The target was a DUF2017 domain-containing protein from bacteria, and the binder was a nanobody, a small single-domain antibody fragment. Nothing described here was made or tested in a laboratory: structures and binding effects alike are computed predictions.

Target sequence: MIPFVRRADGVHLGMSSGERGVLTSLTEQLQQVLDGDLSSDPVAARMFPDAYRDDPDASAEFRRWTESDLVAQKTTNASTVHAWLTGARDGAFTSEDEQAWLRCLTDLRLTIADRLGIVDAATEAQSYGADTGVGLRDVYDWLGYVQEHLVETLTSAR

Starting nanobody: QVQLQESGGGLVQPGGSLRLSCIASGRTSRINVMGWFRQVPGKERTFVSGIDIHGGNTYYVNSVKGRFTISRDRAKNTVYLQMNSLKPEDTAVYYCAADSWLLLRTYWGQGTQVTVSS

The two are predicted to dock like this:
């Protein structure tokens, strides 16, 4: 499947309705993760690594302030991608659309990588949690393909 | 909120068959996987079988491969477990489960008893 297509007026979304359905589900869940209590979610370390460096004396307040700005940015990116997936936006990508897609795909892959680690680490879990990753590795690999294809499409000759 | 309703359990002789059903209702758009676990009294729930509701890929614990088949009816948000060649060690309460890939949340049914006894 060709997820992005370069035309005369720019890059267009090409995904099938089934593929759009998967990503719609994922972007909606990402928005809920971002709206939730990130301090209790292990994904925060993957999404905000730079916020955990630097000055220990100013750290906690600076980290919270920095994370709030980044959360808003990531939420906006997810909303843009969702709009494309549901047909609220169409046509050619603007530069802002391209960046929102690149960043949202990265956020999705980081979130999935965290959840795959939780699933693997919980292999002896007592509940469905040991198998919450059913199909998730396939989705992770597919999103890797989607992101590589977007980068190739954006960086190829006009 | 997702609600899961199992049916199809019962008493069967060794070598017999049963078909379990699980209907999902509520906010099912967030469900990515459905499956079955089973629990023997005094022991932890264990995975039996699962299905990715988008791609239809199926997964089984080794002890049931070739005997159990998981399937889905996409239009009805229903998952089935066809259990053939049942053995006494398959006796358990079978729970339907549903999960979202990113939300760290699992939904469970109330369970249905399967008893394999001569």
């Amino acid at each position: 499947m060709i997820p992005f297509v370069r035309r005369a007026d720019g890059v267009h979304l090409g995904m099938s309705s089934g593929e759009r359905g998967v990503l719609t589900s994922l972007t909606e869940q990402l928005q809920q993760v971002l709206d939730g209590d990130l301090s209790s979610d292990p994904v925060a370390a993957r999404m905000f690594p730079d916020a955990y460096r630097d000055d220990p004396d100013a750290s906690a307040e600076f980290r919270r302030w920095t994370e709030s700005d980044l959360v808003a940015q990531k939420t906006t990116n997810a909303s843009t991608v969702h709009a494309w997936l549901t047909g609220a936006r169409d046509g050619a990508f603007t530069s802002e659309d391209e960046q929102a897609w690149l960043r949202c795909l990265t956020d999705l892959r980081l979130t999935i990588a965290d959840r795959l680690g939780i699933v693997d680490a919980a292999t002896e879990a007592q509940s469905y949690g040991a198998d919450t990753g059913v199909g998730l590795r396939d989705v992770y690999d597919w999103l890797g393909y989607v992101q590589e294809h977007l980068v190739e499409t954006l960086t190829s000759a006009r | 909120q997702v609600q899961l309703q199992e049916s199809g359990g019962g008493l069967v002789q060794p070598g017999g068959s049963l078909r379990l059903s699980c209907i999902a209702s509520g906010r099912t758009s967030r469900i990515n996987v459905m499956g079955w676990f089973r629990q023997v009294p005094g022991k932890e729930r264990t995975f039996v079988s699962g299905i990715d509701i988008h791609g239809g890929n199926t997964y089984y614990v080794n002890s049931v491969k070739g005997r159990f088949t998981i399937s889905r009816d996409r239009a009805k948000n229903t998952v089935y477990l066809q259990m053939n060649s049942l053995k006494p060690e398959d006796t358990a309460v079978y729970y339907c489960a549903a999960d979202s890939w990113l939300l760290l949340r699992t939904y469970w049914g109330q369970g249905t008893q399967v008893t394999v006894s001569s």

Numbering ran sequentially along each chain as shown, not by an antibody scheme. The site on the target was mostly helical, with Ser25, Leu26, Gln29, Gln32, Thr111 and Ile112 on its helices and Val134 and Gly135 in a loop. It mixed greasy patches with polar groups, and carried acidic residues such as Glu28, Asp131 and Asp138. The nanobody met it with its three variable loops, CDR1, CDR2 and CDR3. In the starting model, CDR3 Leu102 sat among Leu26, Gln29, Thr111 and Ile112, while Trp101 lay against Gly135, Leu136 and Val139.

The first candidate was S29M, in CDR1. It was worth a look, because it was predicted not to move binding to the target appreciably. Ser29 had only brushed the target's Ser25; Met29 made a backbone hydrogen bond to it. Elsewhere, the binder's Tyr59 lost its hydrogen bond to Asp138, which may have offset the gain. The start remained the running best.

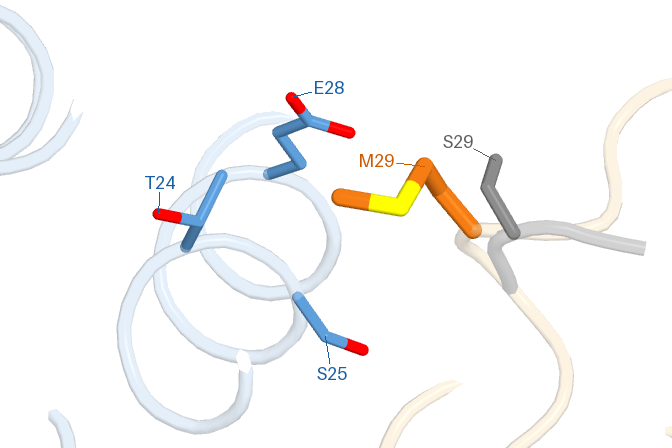
Close-up of S29M near the target's Thr24, Ser25 and Glu28, with the old side chain gray, the new one orange and the target's residues blue. Here and below, any dashes link polar atoms that lie close in one sampled model; some don't hold up in repeat predictions, and the text doesn't count them.

The next candidate joined H54L in CDR2 with D99G and R105I in CDR3. For this trio, the model expected binding to hold at about the same level. Leu54 still lay against the target's Val22, as His54 had. Gly99 gave up contact with Thr132, and position 105 had no steady contact before or after. Any separate effects stayed hidden in the combination, and the running best was unchanged.

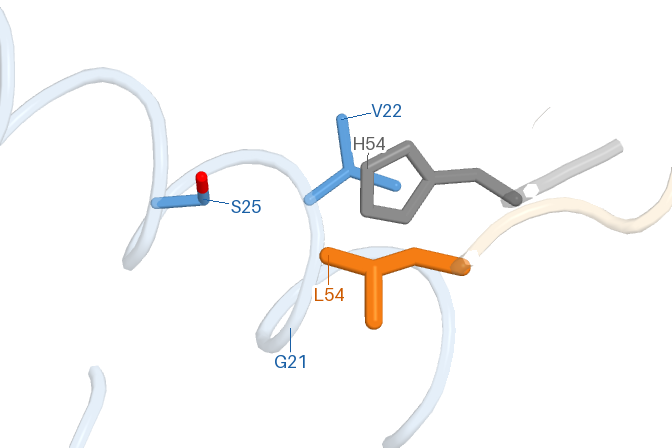
Close-up of H54L with Gly21, Val22 and Ser25 of the target.

N32T, in CDR1, came next. The replacement was predicted to weaken binding to the target. Asn32 had hydrogen-bonded to the target's Ser25 and Gln29; with Thr32 the model could not settle on a reliable placement, so no new contacts could be read. Threonine lacks asparagine's amide, which probably suited those polar partners better. Asn32 was kept.

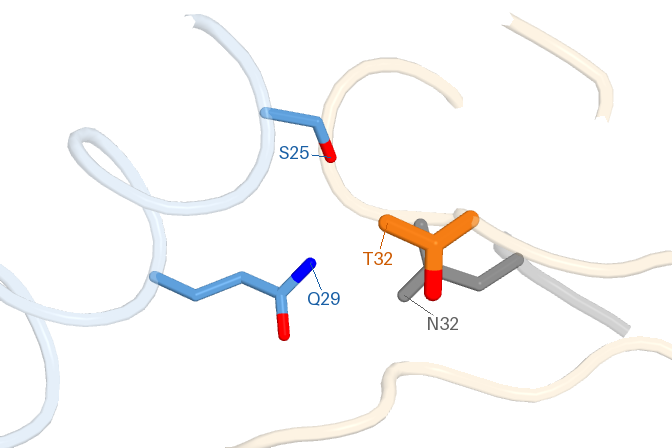
Close-up of N32T beside the target's Ser25 and Gln29.

W101F exchanged one CDR3 aromatic for a smaller one. Carrying it, the binder was predicted to attach to the target more firmly. Trp101 had packed against Gly135, Leu136 and Val139 and hydrogen-bonded to the backbone of Val134. Phe101 lost that hydrogen bond but also packed against Leu26 and Val134, and its backbone bonded to Gln29. The broader greasy contact may explain the gain. W101F became the running best.

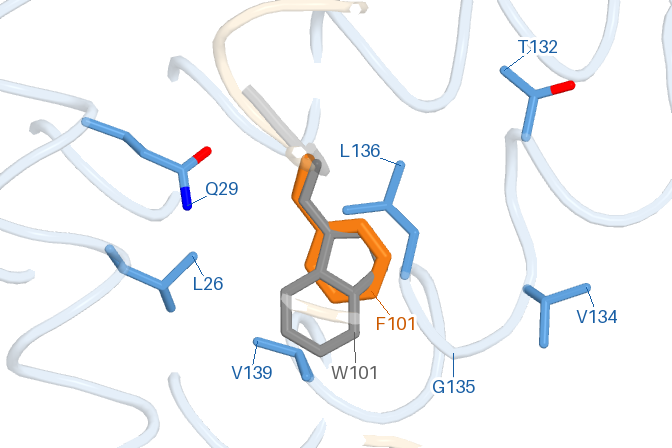
Close-up of W101F among Leu26, Gln29, Thr132, Val134, Gly135, Leu136 and Val139 of the target.

Let's talk about G55F, in CDR2. It was predicted to leave binding about where it was. Gly55 had only grazed the target's Gly18 and Val22, whereas Phe55 packed against Val22 and Trp142. Yet Arg30 lost its contact with Gln32, and Asp99 its contact with Thr132. The new aromatic contact was probably paid for by those losses. The running best kept Gly55.

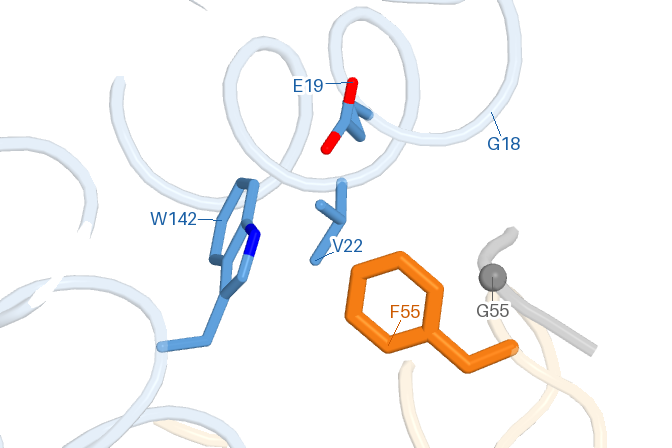
Close-up of G55F near the target's Gly18, Glu19, Val22 and Trp142.

R105Q, late in CDR3, was worth a look, because it was predicted to impair binding to the target. Neither Arg105 nor Gln105 had steady contact there. Some contacts disappeared elsewhere, including the hydrogen bond from Ser29 to the target's Glu28, but nothing at position 105 itself explained the drop. Arg105 stayed in the running best.

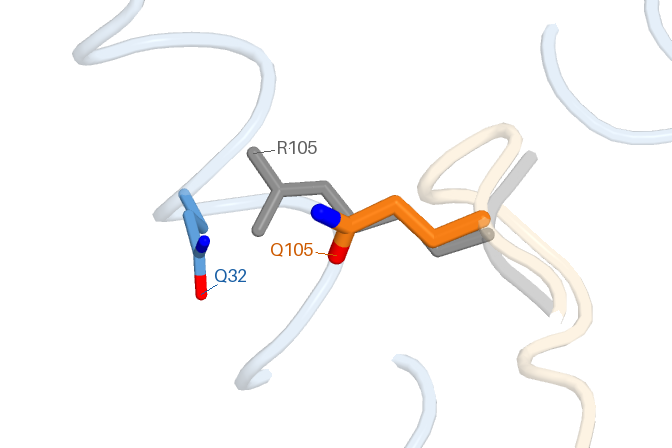
Close-up of R105Q and the target's Gln32.

The following candidate was F101I. For this replacement, the model expected binding to fall, and by a large margin. Phe101 had packed against Leu26, Val134, Gly135, Leu136 and Val139 on the target; Ile101 gave no trustworthy placement. Isoleucine is greasy too, but smaller and not aromatic, so it probably could not cover the same surface. Phe101 was retained.

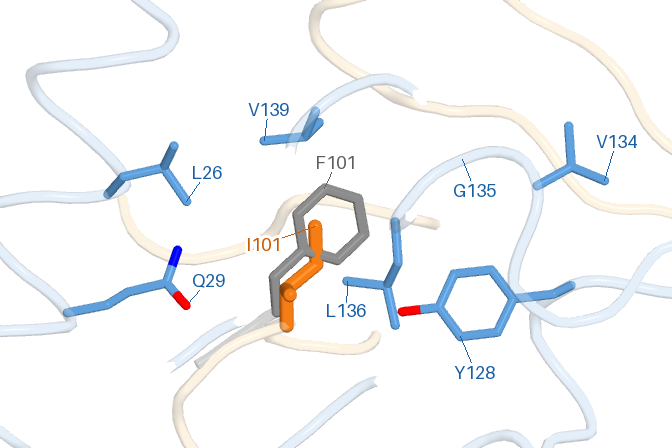
Close-up of F101I with Leu26, Gln29, Tyr128, Val134, Gly135, Leu136 and Val139 of the target.

L102I changed the neighboring CDR3 residue. It was predicted to strengthen binding to the target. Ile102 kept the packing against Leu26, Gln29, Thr111 and Ile112 and the backbone hydrogen bonds to Gln29 and Arg115, losing only contact with Leu30. Nearby, Asp99 gained a hydrogen bond to the backbone of Gly133. Isoleucine, as greasy as leucine and equal in size, presumably still suited the pocket, though these contacts only partly explain the gain. L102I joined W101F in the running best.

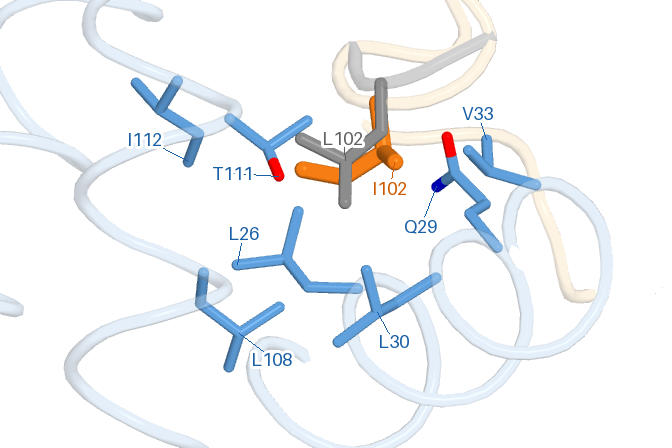
Close-up of L102I among the target's Leu26, Gln29, Leu30, Val33, Leu108, Thr111 and Ile112.

Another CDR3 candidate combined F101W, I102K and R105F. Carrying all three, the binder was predicted to attach to the target far less firmly. No reliable placement emerged for any of them, so contacts could not be compared. Lysine's charge was a likely misfit where Ile102 had met Leu26 and Ile112, but the trial could not single it out. The running best stood.

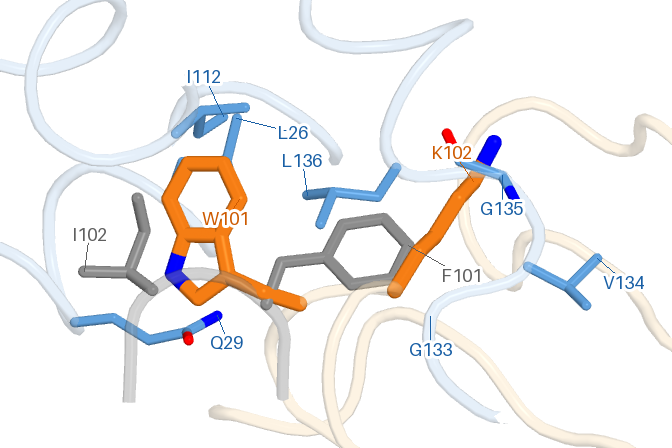
Close-up of F101W and I102K, laid onto the earlier design's pose, with the target's Leu26, Gln29, Ile112, Gly133, Val134, Gly135 and Leu136.

Let's talk about R30K and V33A in CDR1, tried with L103V in CDR3. Together they were predicted to hurt binding badly. Lys30 reproduced all of Arg30's contacts with Gln29 and Gln32, and Ala33 still only grazed Val134. Val103 kept its contacts with Gln29 but no longer reached Gln32. Asp99 also lost its hydrogen bond to the backbone of Gly133. These modest changes did not account for so large a drop, and none of the three was carried forward.

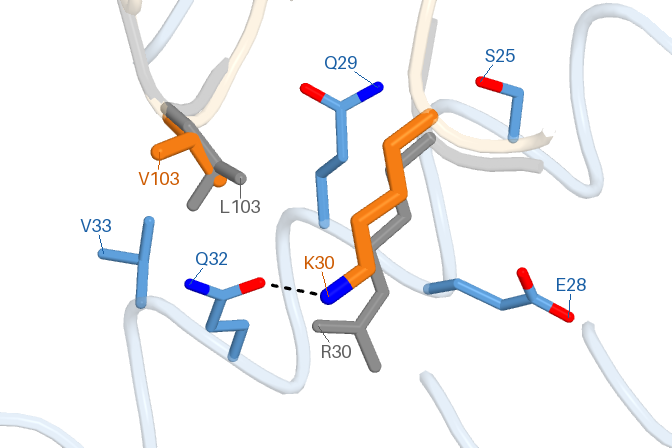
Close-up of R30K and L103V near Ser25, Glu28, Gln29, Gln32 and Val33 of the target.

D99I, in CDR3, was worth a look, because it was predicted to improve binding to the target. Asp99 had hydrogen-bonded to the backbone of Gly133; Ile99 instead packed against Thr132, and the binder's Phe101 regained contact with Val134. Trading a charge for a greasy side chain probably suited this edge of the site. D99I entered the running best.

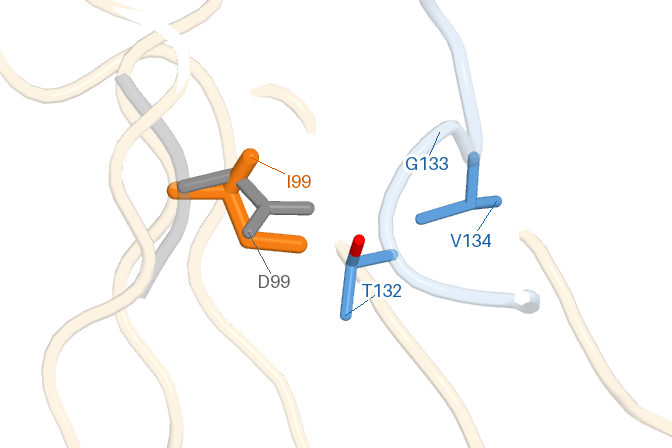
Close-up of D99I with the target's Thr132, Gly133 and Val134.

Next came D52E and H54N in CDR2 with L103N in CDR3. For this combination, the model expected binding to fall sharply. Before the change, Asp52 had barely met Val22 and Val139, His54 had packed against Gly21 and Val22, and Leu103 had packed against Gln29 and Gln32. None of the replacements could be placed reliably. Polar Asn103 may have been a poor substitute for leucine, but the blame could not be divided. All three were dropped.

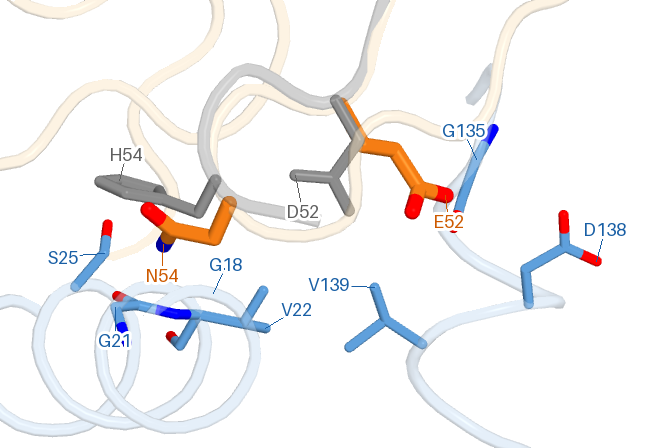
Close-up of H54N and D52E, laid onto the earlier design's pose, with Gly18, Gly21, Val22, Ser25, Gly135, Asp138 and Val139 of the target.

R30N returned to CDR1. The replacement was predicted to leave binding to the target essentially unchanged. Asn30 kept the backbone hydrogen bond to Gln29 and the hydrogen bond to Gln32, losing only the packing against Gln29. Its polar side chain apparently preserved enough of arginine's role. Arg30 remained in the running best.

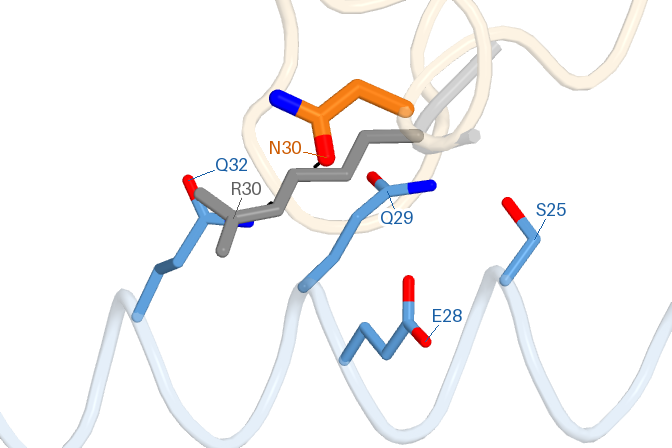
Close-up of R30N beside the target's Ser25, Glu28, Gln29 and Gln32.

Y59K, in CDR2, replaced an aromatic with a positive charge. Carrying it, the binder was predicted to attach to the target far less firmly. Tyr59 had packed against Val134, Gly135 and Asp138 and hydrogen-bonded to Asp138. Lys59 formed a salt bridge with Asp138 but lost the packing. The charge pair probably did not make up for the missing aromatic surface. Tyr59 was kept.

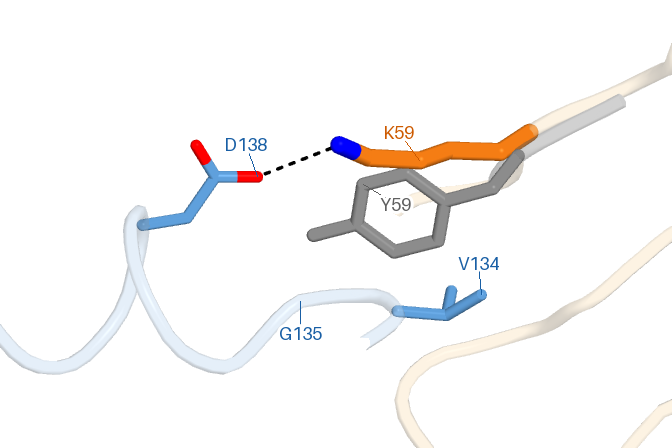
Close-up of Y59K with Val134, Gly135 and Asp138 of the target.

Let's talk about S29A and N32Y in CDR1, paired with S100N in CDR3. The set was predicted to hurt binding severely. Ser29 had hydrogen-bonded to Ser25 and Glu28, and Asn32 to Ser25 and Gln29, while Ser100 had only touched Gln29. No replacement had a dependable placement. Ala29 cannot make a side-chain hydrogen bond, and Tyr32 is much bulkier than asparagine; either might have contributed. The running best did not change.

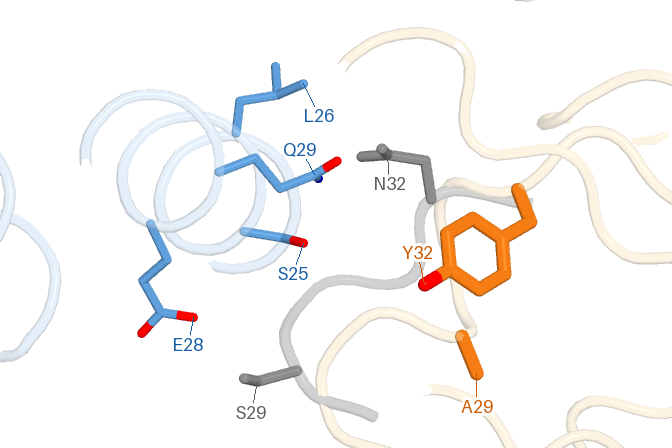
Close-up of N32Y and S29A near the target's Ser25, Leu26, Glu28 and Gln29.

The next candidate carried R30I in CDR1 and S100L with F101W in CDR3. It was worth a look, because it was predicted to improve binding to the target. Ile30 lost Arg30's hydrogen bond to Gln32 but kept packing against Gln29, and Leu100 now packed there too. Trp101 held Leu26, Gly135, Leu136 and Val139 and regained the hydrogen bond to the backbone of Val134. Added greasy surface may have helped, but the three could not be credited separately. All became part of the running best.

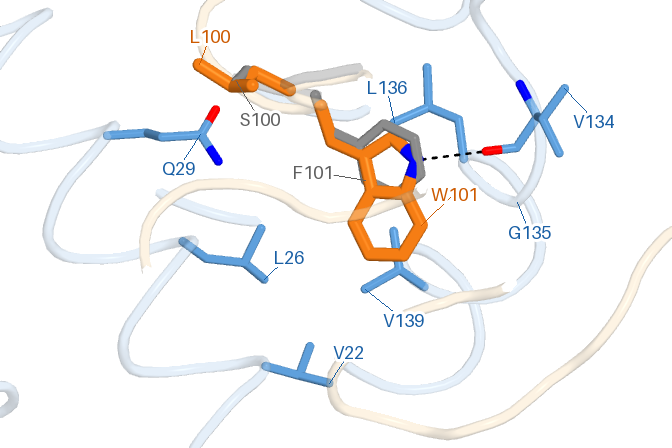
Close-up of F101W and S100L among Val22, Leu26, Gln29, Val134, Gly135, Leu136 and Val139 of the target.

The last candidate was H54Y, in CDR2. For this replacement, the model expected binding to hold. Tyr54 packed against Gly21 and Val22 as His54 had, and added Ser25. The extra contact apparently brought little benefit. His54 stayed.

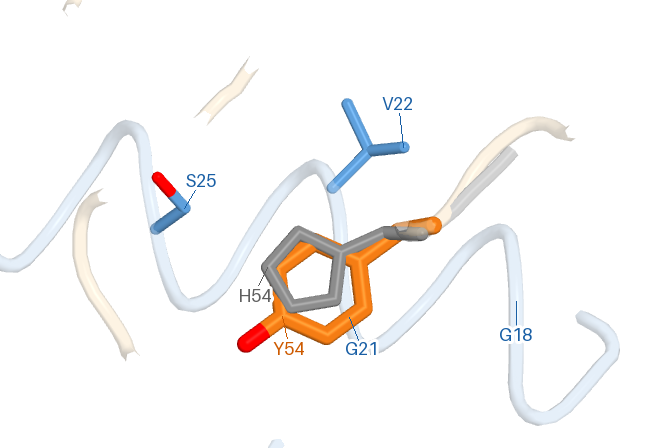
Close-up of H54Y with the target's Gly18, Gly21, Val22 and Ser25.

The overall best was therefore the design carrying R30I, D99I, S100L and L102I relative to the start, with Trp101 restored. It was predicted to bind far better than the starting nanobody.

Final nanobody: QVQLQESGGGLVQPGGSLRLSCIASGRTSIINVMGWFRQVPGKERTFVSGIDIHGGNTYYVNSVKGRFTISRDRAKNTVYLQMNSLKPEDTAVYYCAAILWILLRTYWGQGTQVTVSS

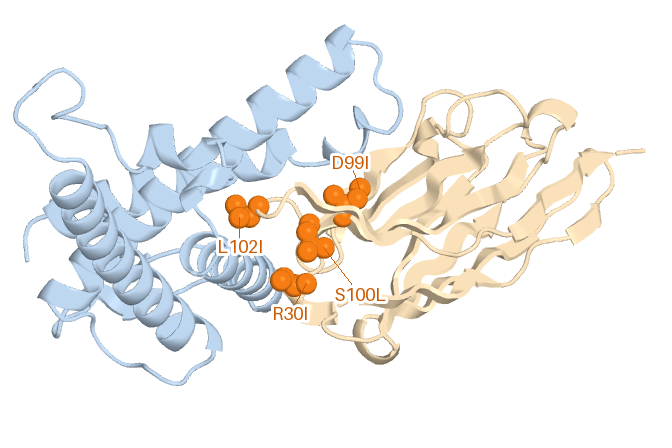
The whole final complex, with the target pale blue, the binder pale orange and the side chains that differ from the start shown as orange spheres.

Taken together, the predictions favored a greasy CDR3 centered on positions 101 and 102. Position 101 wanted a large aromatic: phenylalanine and tryptophan each appeared in improved designs, while isoleucine failed badly. Which aromatic was better remained unsettled, because tryptophan returned only alongside other changes. Position 102 favored isoleucine over leucine against Leu26, Thr111 and Ile112; lysine appeared only in a failed combination. Isoleucine also suited position 99, near Thr132 and Val134.

Around this core, Asn32 was best kept for its hydrogen bonds to Ser25 and Gln29, and Tyr59 for its aromatic contact by Val134 and Asp138, where a lysine's charge was no substitute. Position 30 tolerated asparagine, and isoleucine there and leucine at 100 looked promising, though only as part of a set. Position 54 accepted tyrosine with little change. Leu103 was safest left alone, since both combinations that altered it fared much worse, and Arg105 was better not turned into glutamine, for reasons the contacts did not show.